User: How does this starting antibody Fv sit on its target, an HPt domain-containing protein?

Target: MGDEKHLSIIRTSYLRDLQIQFQKEVTELIDIYLHDAKRKIANLHKALLDANYANYIGAVRELRLRSVDVGAIQFSYRCLQLEIAVQEMRLEFIKELTSLLESEFVAVQLALEHLKASKSQKGSYLIKEYS

Starting design: VH: EVQLVESGGGLVQPDGSLRLSCAVSGYTFIDSDVINWIRQTPGKGLEWVASVYGSGLKFYNPSVKGRITISRDGSKNTFYLQMNSLRAEDTAVYYCAKEEPLLIPPALDVWGQGTLVTVSS VL: DIQLTQSPSSLSASVGDRVTITCRASKSLNYFDINFLNWYQQKPGRAPKLLIYAASNLQSGVPSRFSGSGSGTDFTLTISSLQPEDFATYYCQQDVLFTSTFGQGTKVEIK

Folding the sequences together gives this model.
Amino acid sequence: MGDEKHLSIIRTSYLRDLQIQFQKEVTELIDIYLHDAKRKIANLHKALLDANYANYIGAVRELRLRSVDVGAIQFSYRCLQLEIAVQEMRLEFIKELTSLLESEFVAVQLALEHLKASKSQKGSYLIKEYS
Amino acid sequence: EVQLVESGGGLVQPDGSLRLSCAVSGYTFIDSDVINWIRQTPGKGLEWVASVYGSGLKFYNPSVKGRITISRDGSKNTFYLQMNSLRAEDTAVYYCAKEEPLLIPPALDVWGQGTLVTVSS
Amino acid sequence: DIQLTQSPSSLSASVGDRVTITCRASKSLNYFDINFLNWYQQKPGRAPKLLIYAASNLQSGVPSRFSGSGSGTDFTLTISSLQPEDFATYYCQQDVLFTSTFGQGTKVEIK
């Protein structure tokens, strides 16, 4: 059994809108996002180790924008908090918020993988929004 | 429907202790969910006291730090506010409230009914 | 430590009146085109109820006579045509980073 779904993890209407806008299958859009997000999260970790906050805020900003695109709204807010923490020089929050971000991404990834599996079994039907 | 029910308020002497409870129903918490404690003094406005995430991450108002501890009952949906070294200025109605994570920024969408704490001399 | 000052502290108005309440922040609440300012309504003996989030977004189930506007440090809650059920105390709240603060409240009373 996978992790329990939560209404705030993925707002599936956003994926539906993306599918319409780009005329791509939702599984392809999910794959693009997950590949990009994993790379950006690795970049956040490296930037934090290097104390490179310029690269940190750039990577987290891009992660926020792409996460809104796929409906990962709660996750995108965590990215926003991190951007604000860096901009406001409240660096004491960054370690704990980055840890929370990573935990939240695991949930996002699991939710998106479940949606992919559902779509693959049933073709190109509408994504179920709640479970 | 999500519901929050506070309990544990009452009369307490200065320098005493009290534990408030917030029972949450109709919702399964994940790491990013947040319960907030907000208090309201008689005749005054609202003051944020503390927050706890489903992950266990916690934040406190500096005015109460060191005297107040927020926690969760294991994997349960009951949250606690342990209040120690109570002072007259801690007299208030205490609310628990849940953030709506779909709002950006999240706002306090669901509130309990409140529980009154009175610190008398 | 972001302070919020509401104006006026209280007002008297009649049913049908247009009511305007302001909230001024000691520091800009605008980050990346998002304003971290919420409005709540509280009736006596009850918990606050969310009206407006992110300065201008109407919460689900809130009547359209309520609106929010402003950006940065100056924000306004407007009730276009006051109804009997709108007599209450109104609070603004900021929540930029964790240490949320509230305005002192504006009491709207029947004239």
């Amino acid at each position: 059994m996978g992790d329990e779904k939560h209404l705030s993890i993925i707002r599936t209407s956003y994926l539906r809108d993306l599918q319409i806008q780009f005329q791509k299958e939702v599984t392809e859009l999910i794959d693009i996002y997950l590949h990009d997000a994993k790379r950006k999260i690795a970049n956040l970790h490296k930037a934090l180790l290097d104390a490179n906050y310029a690269n940190y805020i750039g990577a987290v900003r891009e992660l926020r924008l792409r996460s809104v695109d796929v409906g990962a709204i709660q996750f995108s807010y965590r990215c926003l908090q991190l951007e604000i923490a860096v901009q406001e020089m409240r660096l004491e929050f960054i370690k704990e918020l980055t840890s929370l971000l990573e935990s939240e991404f695991v949930a996002v990834q699991l939710a998106l993988e479940h949606l992919k599996a559902s779509k693959s079994q049933k073709g190109s039907y509408l994504i179920k929004e709640y479970s | 429907e999500v519901q929050l029910v506070e309990s544990g308020g009452g009369l307490v002497q200065p320098d005493g202790s009290l534990r408030l409870s917030c029972a949450v129903s109709g919702y399964t918490f994940i790491d990013s969910d947040v319960i907030n404690w907000i208090r309201q003094t008689p005749g005054k406005g609202l003051e944020w006291v503390a927050s706890v995430y489903g992950s266990g991450l916690k934040f406190y108002n500096p005015s109460v730090k060191g005297r107040i501890t927020i926690s969760r009952d294991g994997s349960k949906n009951t949250f606690y506010l342990q209040m120690n070294s109570l002072r007259a200025e801690d007299t208030a109605v205490y609310y628990c409230a849940k953030e709506e994570p779909l709002l950006i920024p999240p706002a306090l969408d669901v509130w309990g009914q409140g529980t009154l704490v009175t610190v008398s001399s | 430590d972001i302070q919020l000052t509401q104006s006026p502290s209280s007002l008297s108005a009649s049913v049908g009146d247009r009511v305007t309440i302001t909230c001024r922040a000691s520091k800009s609440l605008n980050y990346f085109d998002i304003n971290f300012l919420n409005w709540y309504q509280q009736k006596p003996g009850r918990a606050p109820k969310l009206l407006i989030y992110a300065a201008s977004n109407l919460q689900s189930g809130v009547p359209s006579r309520f609106s929010g506007s402003g950006s940065g440090t100056d924000f306004t809650l407007t009730i276009s045509s006051l109804q009997p059920e709108d007599f209450a105390t109104y609070y603004c709240q900021q929540d930029v980073l964790f240490t949320s603060t509230f305005g002192q409240g504006t009491k709207v009373e029947i004239k």

Model: All structures and outcomes here are model predictions, not measurements. H: and L: mark the binder's heavy and light chains, each numbered sequentially; unprefixed residues are the target's.

The heavy loops meet a mostly helical surface around S8, Q74, Y77 and L100. The light loops cover hydrophobic L80, I84, F93 and L97.

User: H:Y27 touches H6, L:K27 salt-bridges E88, and L:L97 contacts I84, R90 and F93. Do H:Y27->H, L:K27->A and L:L97->D reduce affinity?

Model: Yes, predicted affinity drops sharply, and no reliable pose emerges. Losing a salt bridge while placing charge against hydrophobic residues is probably costly.

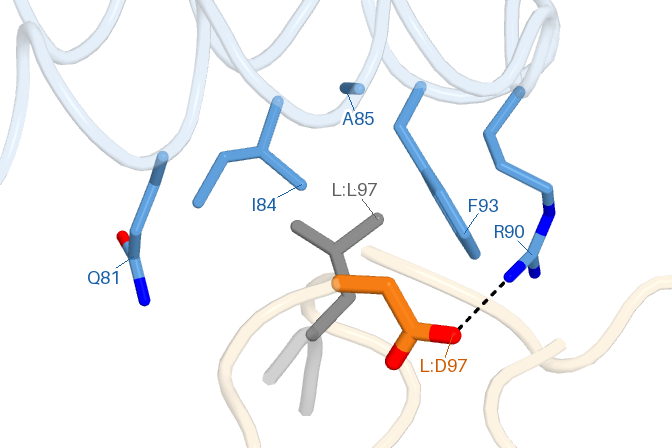
L:L97->D near I84, R90 and F93, with the old side chain gray, the new orange and target residues blue. In every panel, a dashed line is a polar contact in that particular model; a bond that most other predictions lack is treated as absent in the text.

User: H:D31 hydrogen-bonds to S103, and L:F98 contacts Q81, F93 and L97. Do H:D31->L and L:F98->L, with H:Y27->F beside H6, affect binding at all?

Model: Yes, they weaken predicted binding. The leucines keep S103, F93 and L97, but the hydrogen bond and the H6 and Q81 contacts disappear, which may explain it.

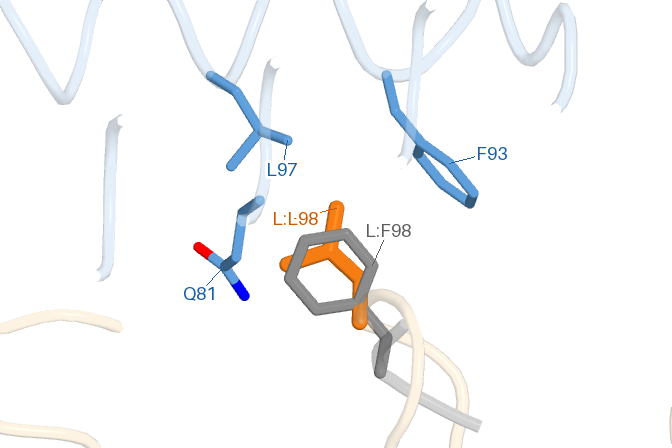
L:F98->L near Q81, F93 and L97.

User: H:Y53 touches L100; L:Y31 meets I84 and hydrogen-bonds to E88. What happens with H:Y53->M, L:Y31->N and L:F98->W?

Model: Predicted affinity falls. Methionine keeps L100, but asparagine misses E88 and tryptophan loses F93, suggesting a poorer light-chain fit.

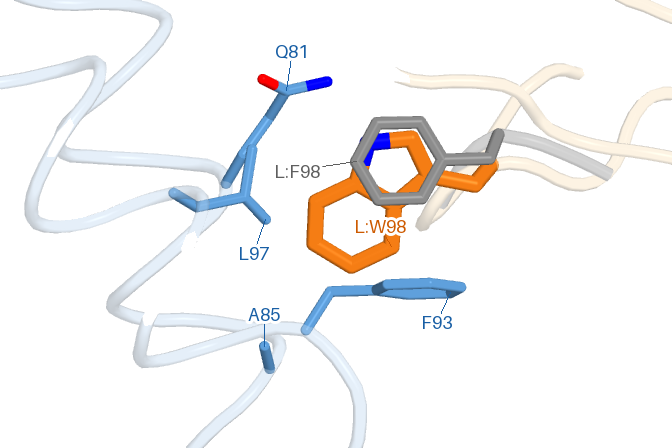
L:F98->W near Q81, F93 and L97.

User: H:S32 hydrogen-bonds to Q74 and touches E104; H:P106 rests on Y77. Assess whether H:S32->L, H:Y53->H and H:P106->I damage binding.

Model: They do; modelled binding suffers badly. Isoleucine keeps Y77, while histidine and the leucine backbone bond to R78. That perhaps cannot replace the Q74 bond and L100 packing.

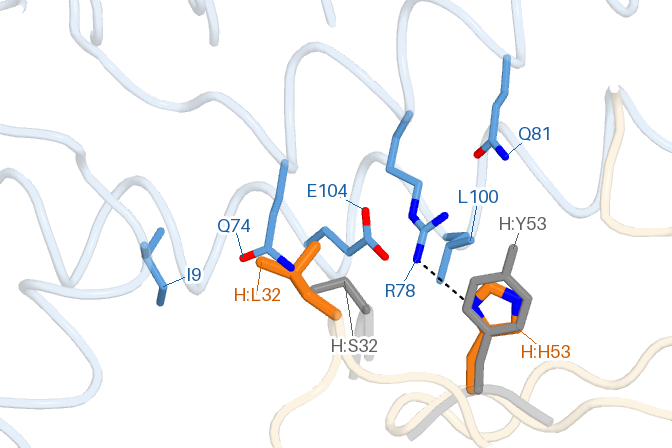
H:S32->L and H:Y53->H near Q74, R78 and L100.

User: L:F36 contacts L80 and I84, and L:V96 grazes I84. Do L:F36->L and L:V96->M, with H:S32->G beside Q74, reduce affinity?

Model: No, they raise predicted affinity, making this the running best. The glycine backbone bonds to Q74 and R78, and methionine settles against I84, though leucine only skims the target. H:D33 also gains a Q74 bond. Glycine may let the loop approach closer, but this step isolates no substitution.

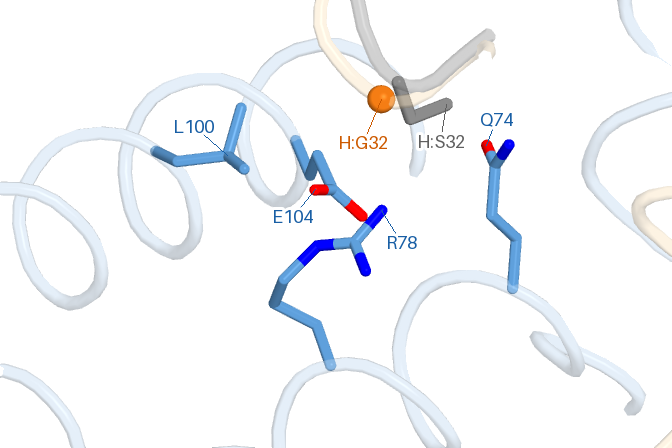
H:S32->G near Q74 and R78.

User: H:I30 now touches K5 and I9; H:L102 contacts S8, R11 and I73. Do H:I30->T, H:Y53->S and H:L102->F do anything to binding?

Model: Yes, they greatly weaken it in the prediction, leaving the pose uncertain. Smaller residues may forfeit packing, while phenylalanine may crowd leucine's site.

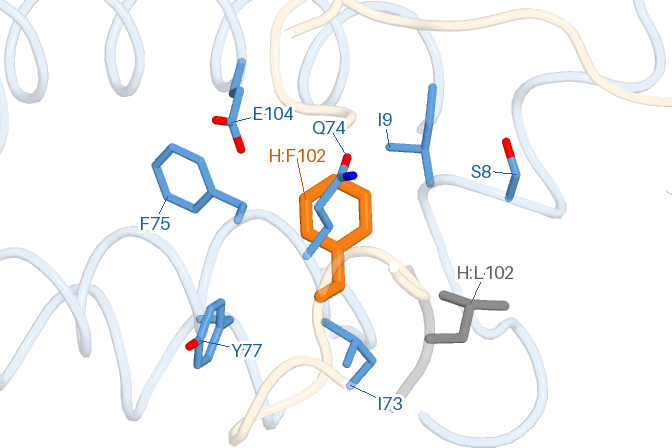
H:L102->F near S8 and I73, overlaid on the earlier pose.

User: L:F32 lies against L80 and E83. What happens with L:F32->H and, beside F93, L:F98->L?

Model: Computed affinity falls steeply, with no dependable pose. Replacing both phenylalanines plausibly leaves the hydrophobic patch poorly covered.

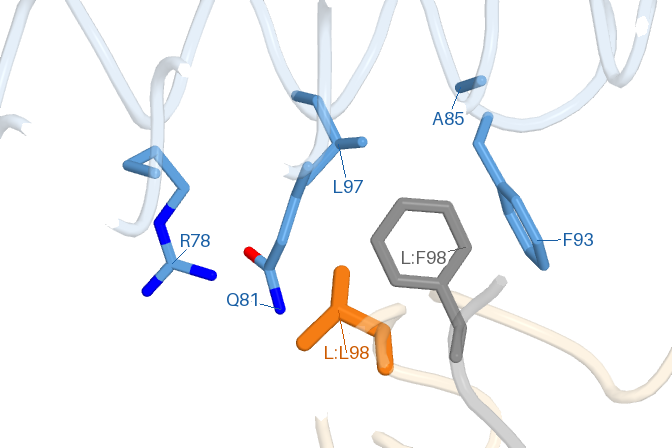
L:F98->L near Q81, F93 and L97.

User: H:G32 bonds to Q74 and R78, and H:Y53 covers L100. Assess whether H:G32->A and H:Y53->N damage binding.

Model: They do; predicted binding suffers greatly, and placement is unresolved. A methyl group might disturb the backbone bonds, and asparagine offers L100 little nonpolar surface.

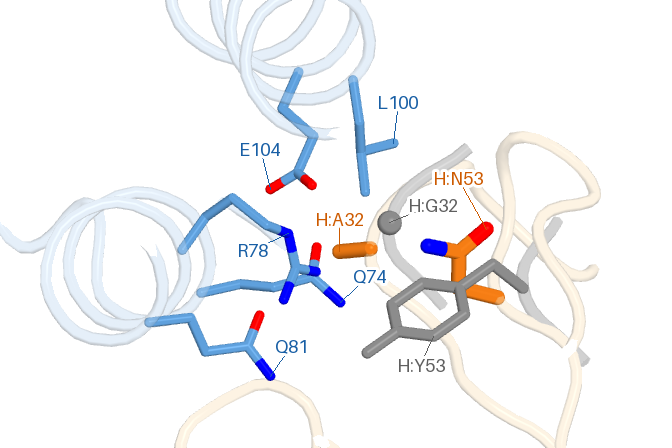
H:G32->A and H:Y53->N near Q74, R78 and L100, overlaid on the earlier pose.

User: H:S55 grazes L100, H:P106 meets Y77, and L:F98 still covers F93. Do H:S55->M, H:P106->Q and L:F98->T reduce affinity?

Model: Yes, predicted affinity plunges and the pose changes. Methionine reaches E96 and L97, but glutamine and threonine make no lasting contact, suggesting two lost hydrophobic anchors.

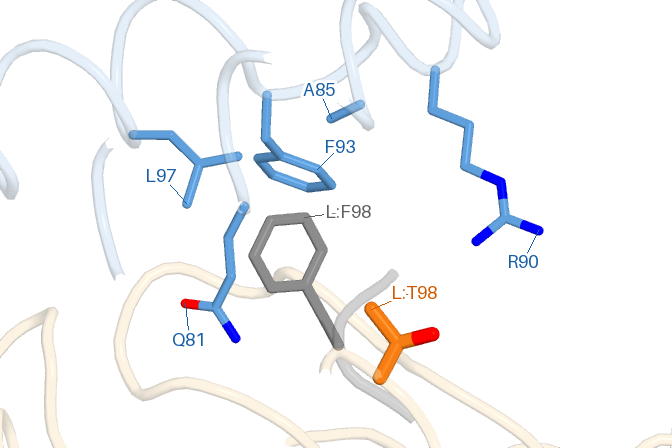
L:F98->T near F93 and L97.

User: H:G32 and H:L102 make backbone bonds to the target; L:L97 contacts I84, A85, E88 and R90. Do H:G32->E, H:L102->N and L:L97->V affect binding?

Model: Yes, they severely weaken modelled binding. In a shifted pose, glutamate finds no stable partner, asparagine meets H6, and valine keeps only I84. The lost backbone bonds probably contribute.

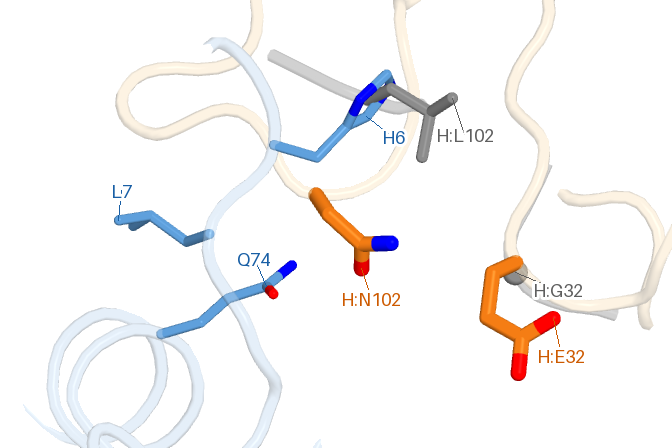
H:L102->N and H:G32->E near H6 and Q74, with the old binder overlaid on the new pose.

User: H:L102 touches R11, H:P105 brushes Y77, and L:F32 covers L80. What happens with H:L102->Y, H:P105->E and L:F32->L?

Model: Expected affinity falls sharply. Without a trustworthy pose, crowding by tyrosine and unpaired charge near Y77 are only possible explanations.

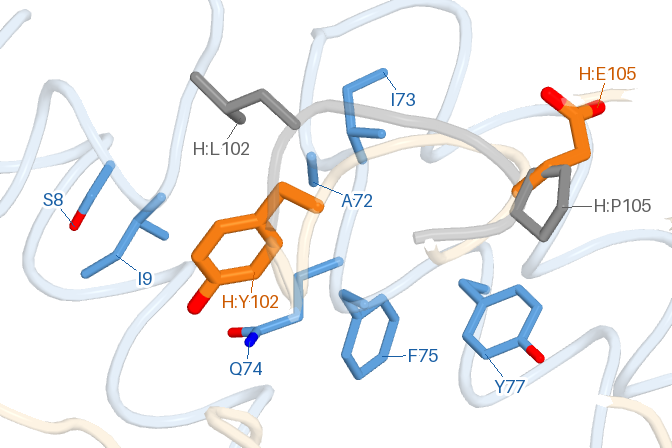
H:L102->Y and H:P105->E near S8, I73 and Y77, overlaid on the earlier pose.

User: H:F59 touches F93, and H:I104 touches I73. Assess whether H:F59->K and H:I104->M damage binding.

Model: They don't; predicted binding improves, and this becomes the running best. Lysine salt-bridges E96, while flexible methionine lies across S76, Y77 and L80. Charge pairing, broader packing or both could be responsible.

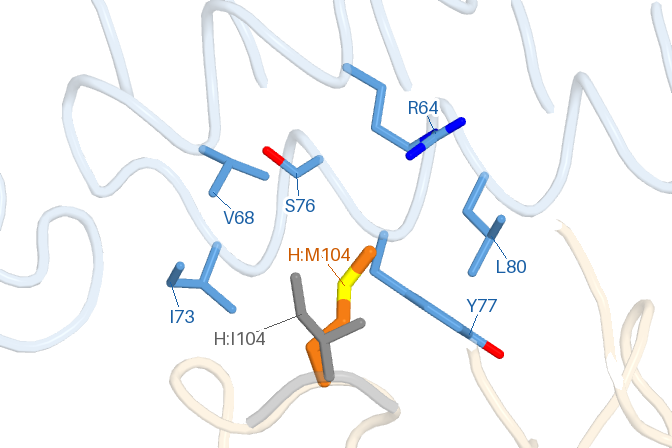
H:I104->M near S76, Y77 and L80.

User: H:F29 lacks a stable target contact, H:P101 meets S8 and Q74, and H:L103 skims R11 and I73. Do H:F29->Y, H:P101->T and H:L103->Y reduce affinity?

Model: Yes, computed affinity drops greatly, with no clear pose. Proline's rigidity may be what positions its backbone to bond with Q74.

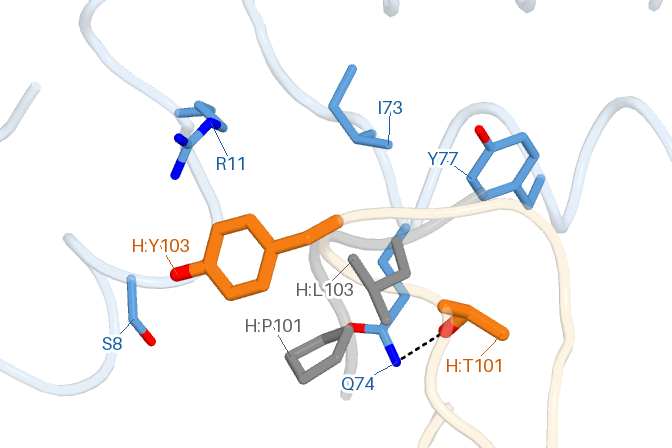
H:P101->T and H:L103->Y near S8, R11 and Q74.

User: H:Y53 still covers L100, and H:L102 meets S8, R11 and I73. Do H:Y53->A and H:L102->V change binding at all?

Model: Yes, predicted binding is far weaker, and the pose is doubtful. Both replacements are nonpolar but probably too short to preserve the packing.

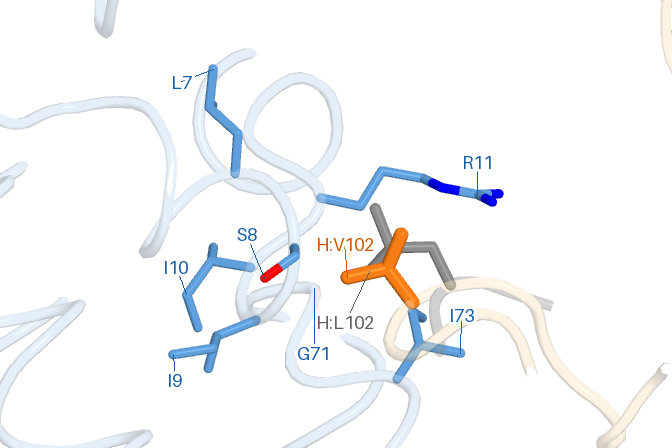
H:L102->V near S8, R11 and I73, overlaid on the earlier pose.

User: H:Y27 grazes K5 and S8, while L:L97 and L:F98 share F93. What happens with H:Y27->H, L:L97->Y and L:F98->V?

Model: Modelled affinity falls steeply, and no convincing pose appears. Enlarging one neighbor while shrinking the other may spoil the fit around F93.

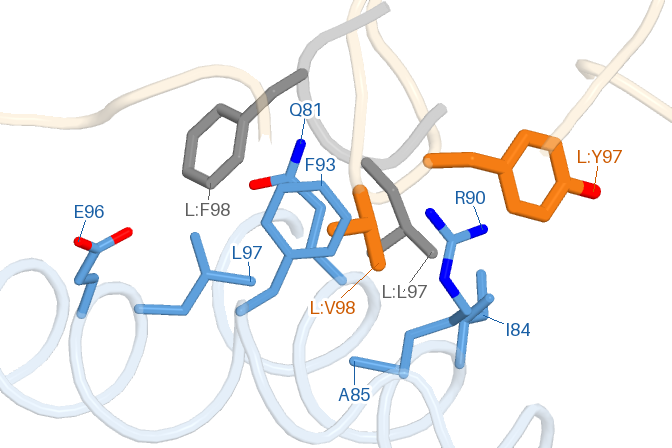
L:L97->Y and L:F98->V near I84, F93 and L97.

User: H:I30 touches I9; H:A107 and H:D109 have no consistent target contact. Assess whether H:I30->G, H:A107->G and H:D109->G damage binding.

Model: They don't; predicted binding improves, giving a new running best. H:G30 merely brushes K5, and the other glycines have no steady partner. H:M104 gains R64, while H:P101 loses packing against Q74. These contacts don't clearly explain the gain.

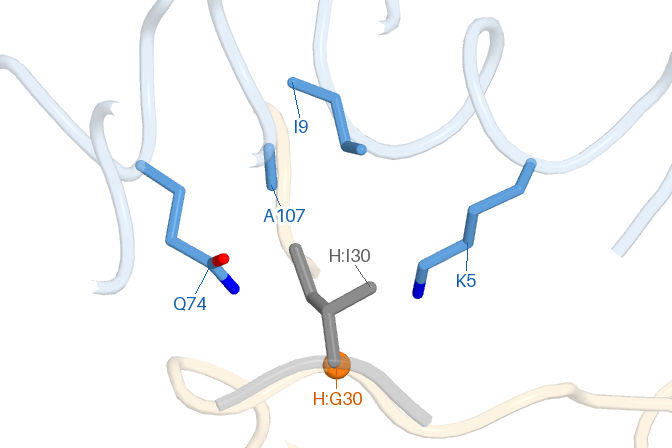
H:I30->G near K5 and I9.

User: H:D31 bonds to S103, H:Y53 touches L100, and H:P101 meets S8 and Q74's backbone. Do H:D31->G, H:Y53->E and H:P101->H reduce affinity?

Model: Yes, predicted affinity is much lower. Histidine bonds to S8's backbone, and glutamate salt-bridges R78 but sits near E104. That repulsion, plus the lost S103 bond and H:G32's lost R78 bond, likely outweighs the gains.

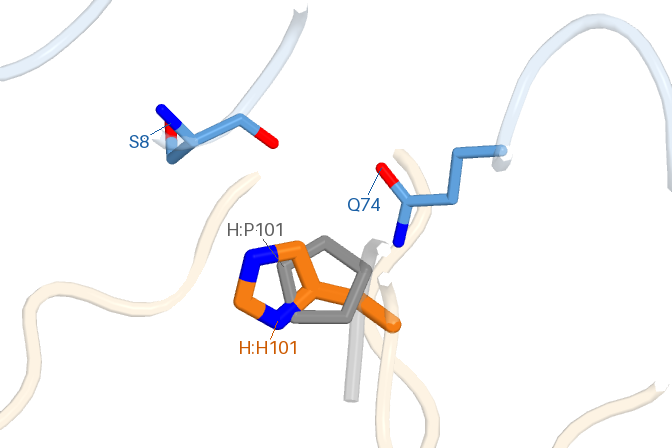
H:P101->H near S8 and Q74.

User: Which design is best overall?

Model: The one carrying H:I30->G, H:S32->G, H:F59->K, H:I104->M, H:A107->G, H:D109->G, L:F36->L and L:V96->M. It is predicted to bind far better than the start, with a confidently modelled interface.

Final design: VH: EVQLVESGGGLVQPDGSLRLSCAVSGYTFGDGDVINWIRQTPGKGLEWVASVYGSGLKKYNPSVKGRITISRDGSKNTFYLQMNSLRAEDTAVYYCAKEEPLLMPPGLGVWGQGTLVTVSS VL: DIQLTQSPSSLSASVGDRVTITCRASKSLNYFDINLLNWYQQKPGRAPKLLIYAASNLQSGVPSRFSGSGSGTDFTLTISSLQPEDFATYYCQQDMLFTSTFGQGTKVEIK

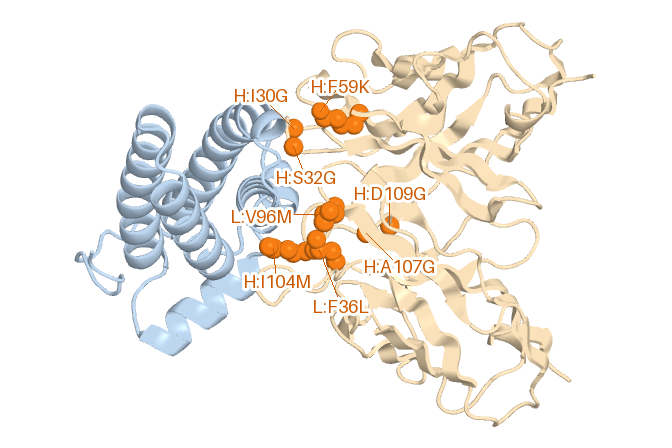
The final complex, with the target pale blue, the binder pale orange and side chains that differ from the start as orange spheres.

User: What does this target want from a binder?

Model: The predictions favor broad hydrophobic coverage: H:M104 and the neighboring prolines on Y77, L:F32 and L:M96 on I84, leucine at L:97 and phenylalanine at L:98 around F93, tyrosine at H:53 on L100, and leucine at H:102 against S8, R11 and I73.

They also favor backbone bonds to Q74 from tiny H:G32 and rigid H:P101, a hydrogen bond from H:D31 to S103, and complementary charges: H:K59 with E96, L:K27 with E88, and H:D33 with K5.

They disfavor bulk at H:32 and acidic residues on the hydrophobic contacts. Every step replacing H:Y53, H:P101, H:L102, L:F32, L:L97 or L:F98 fares worse, so those look worth keeping, although grouped substitutions leave each one's share uncertain.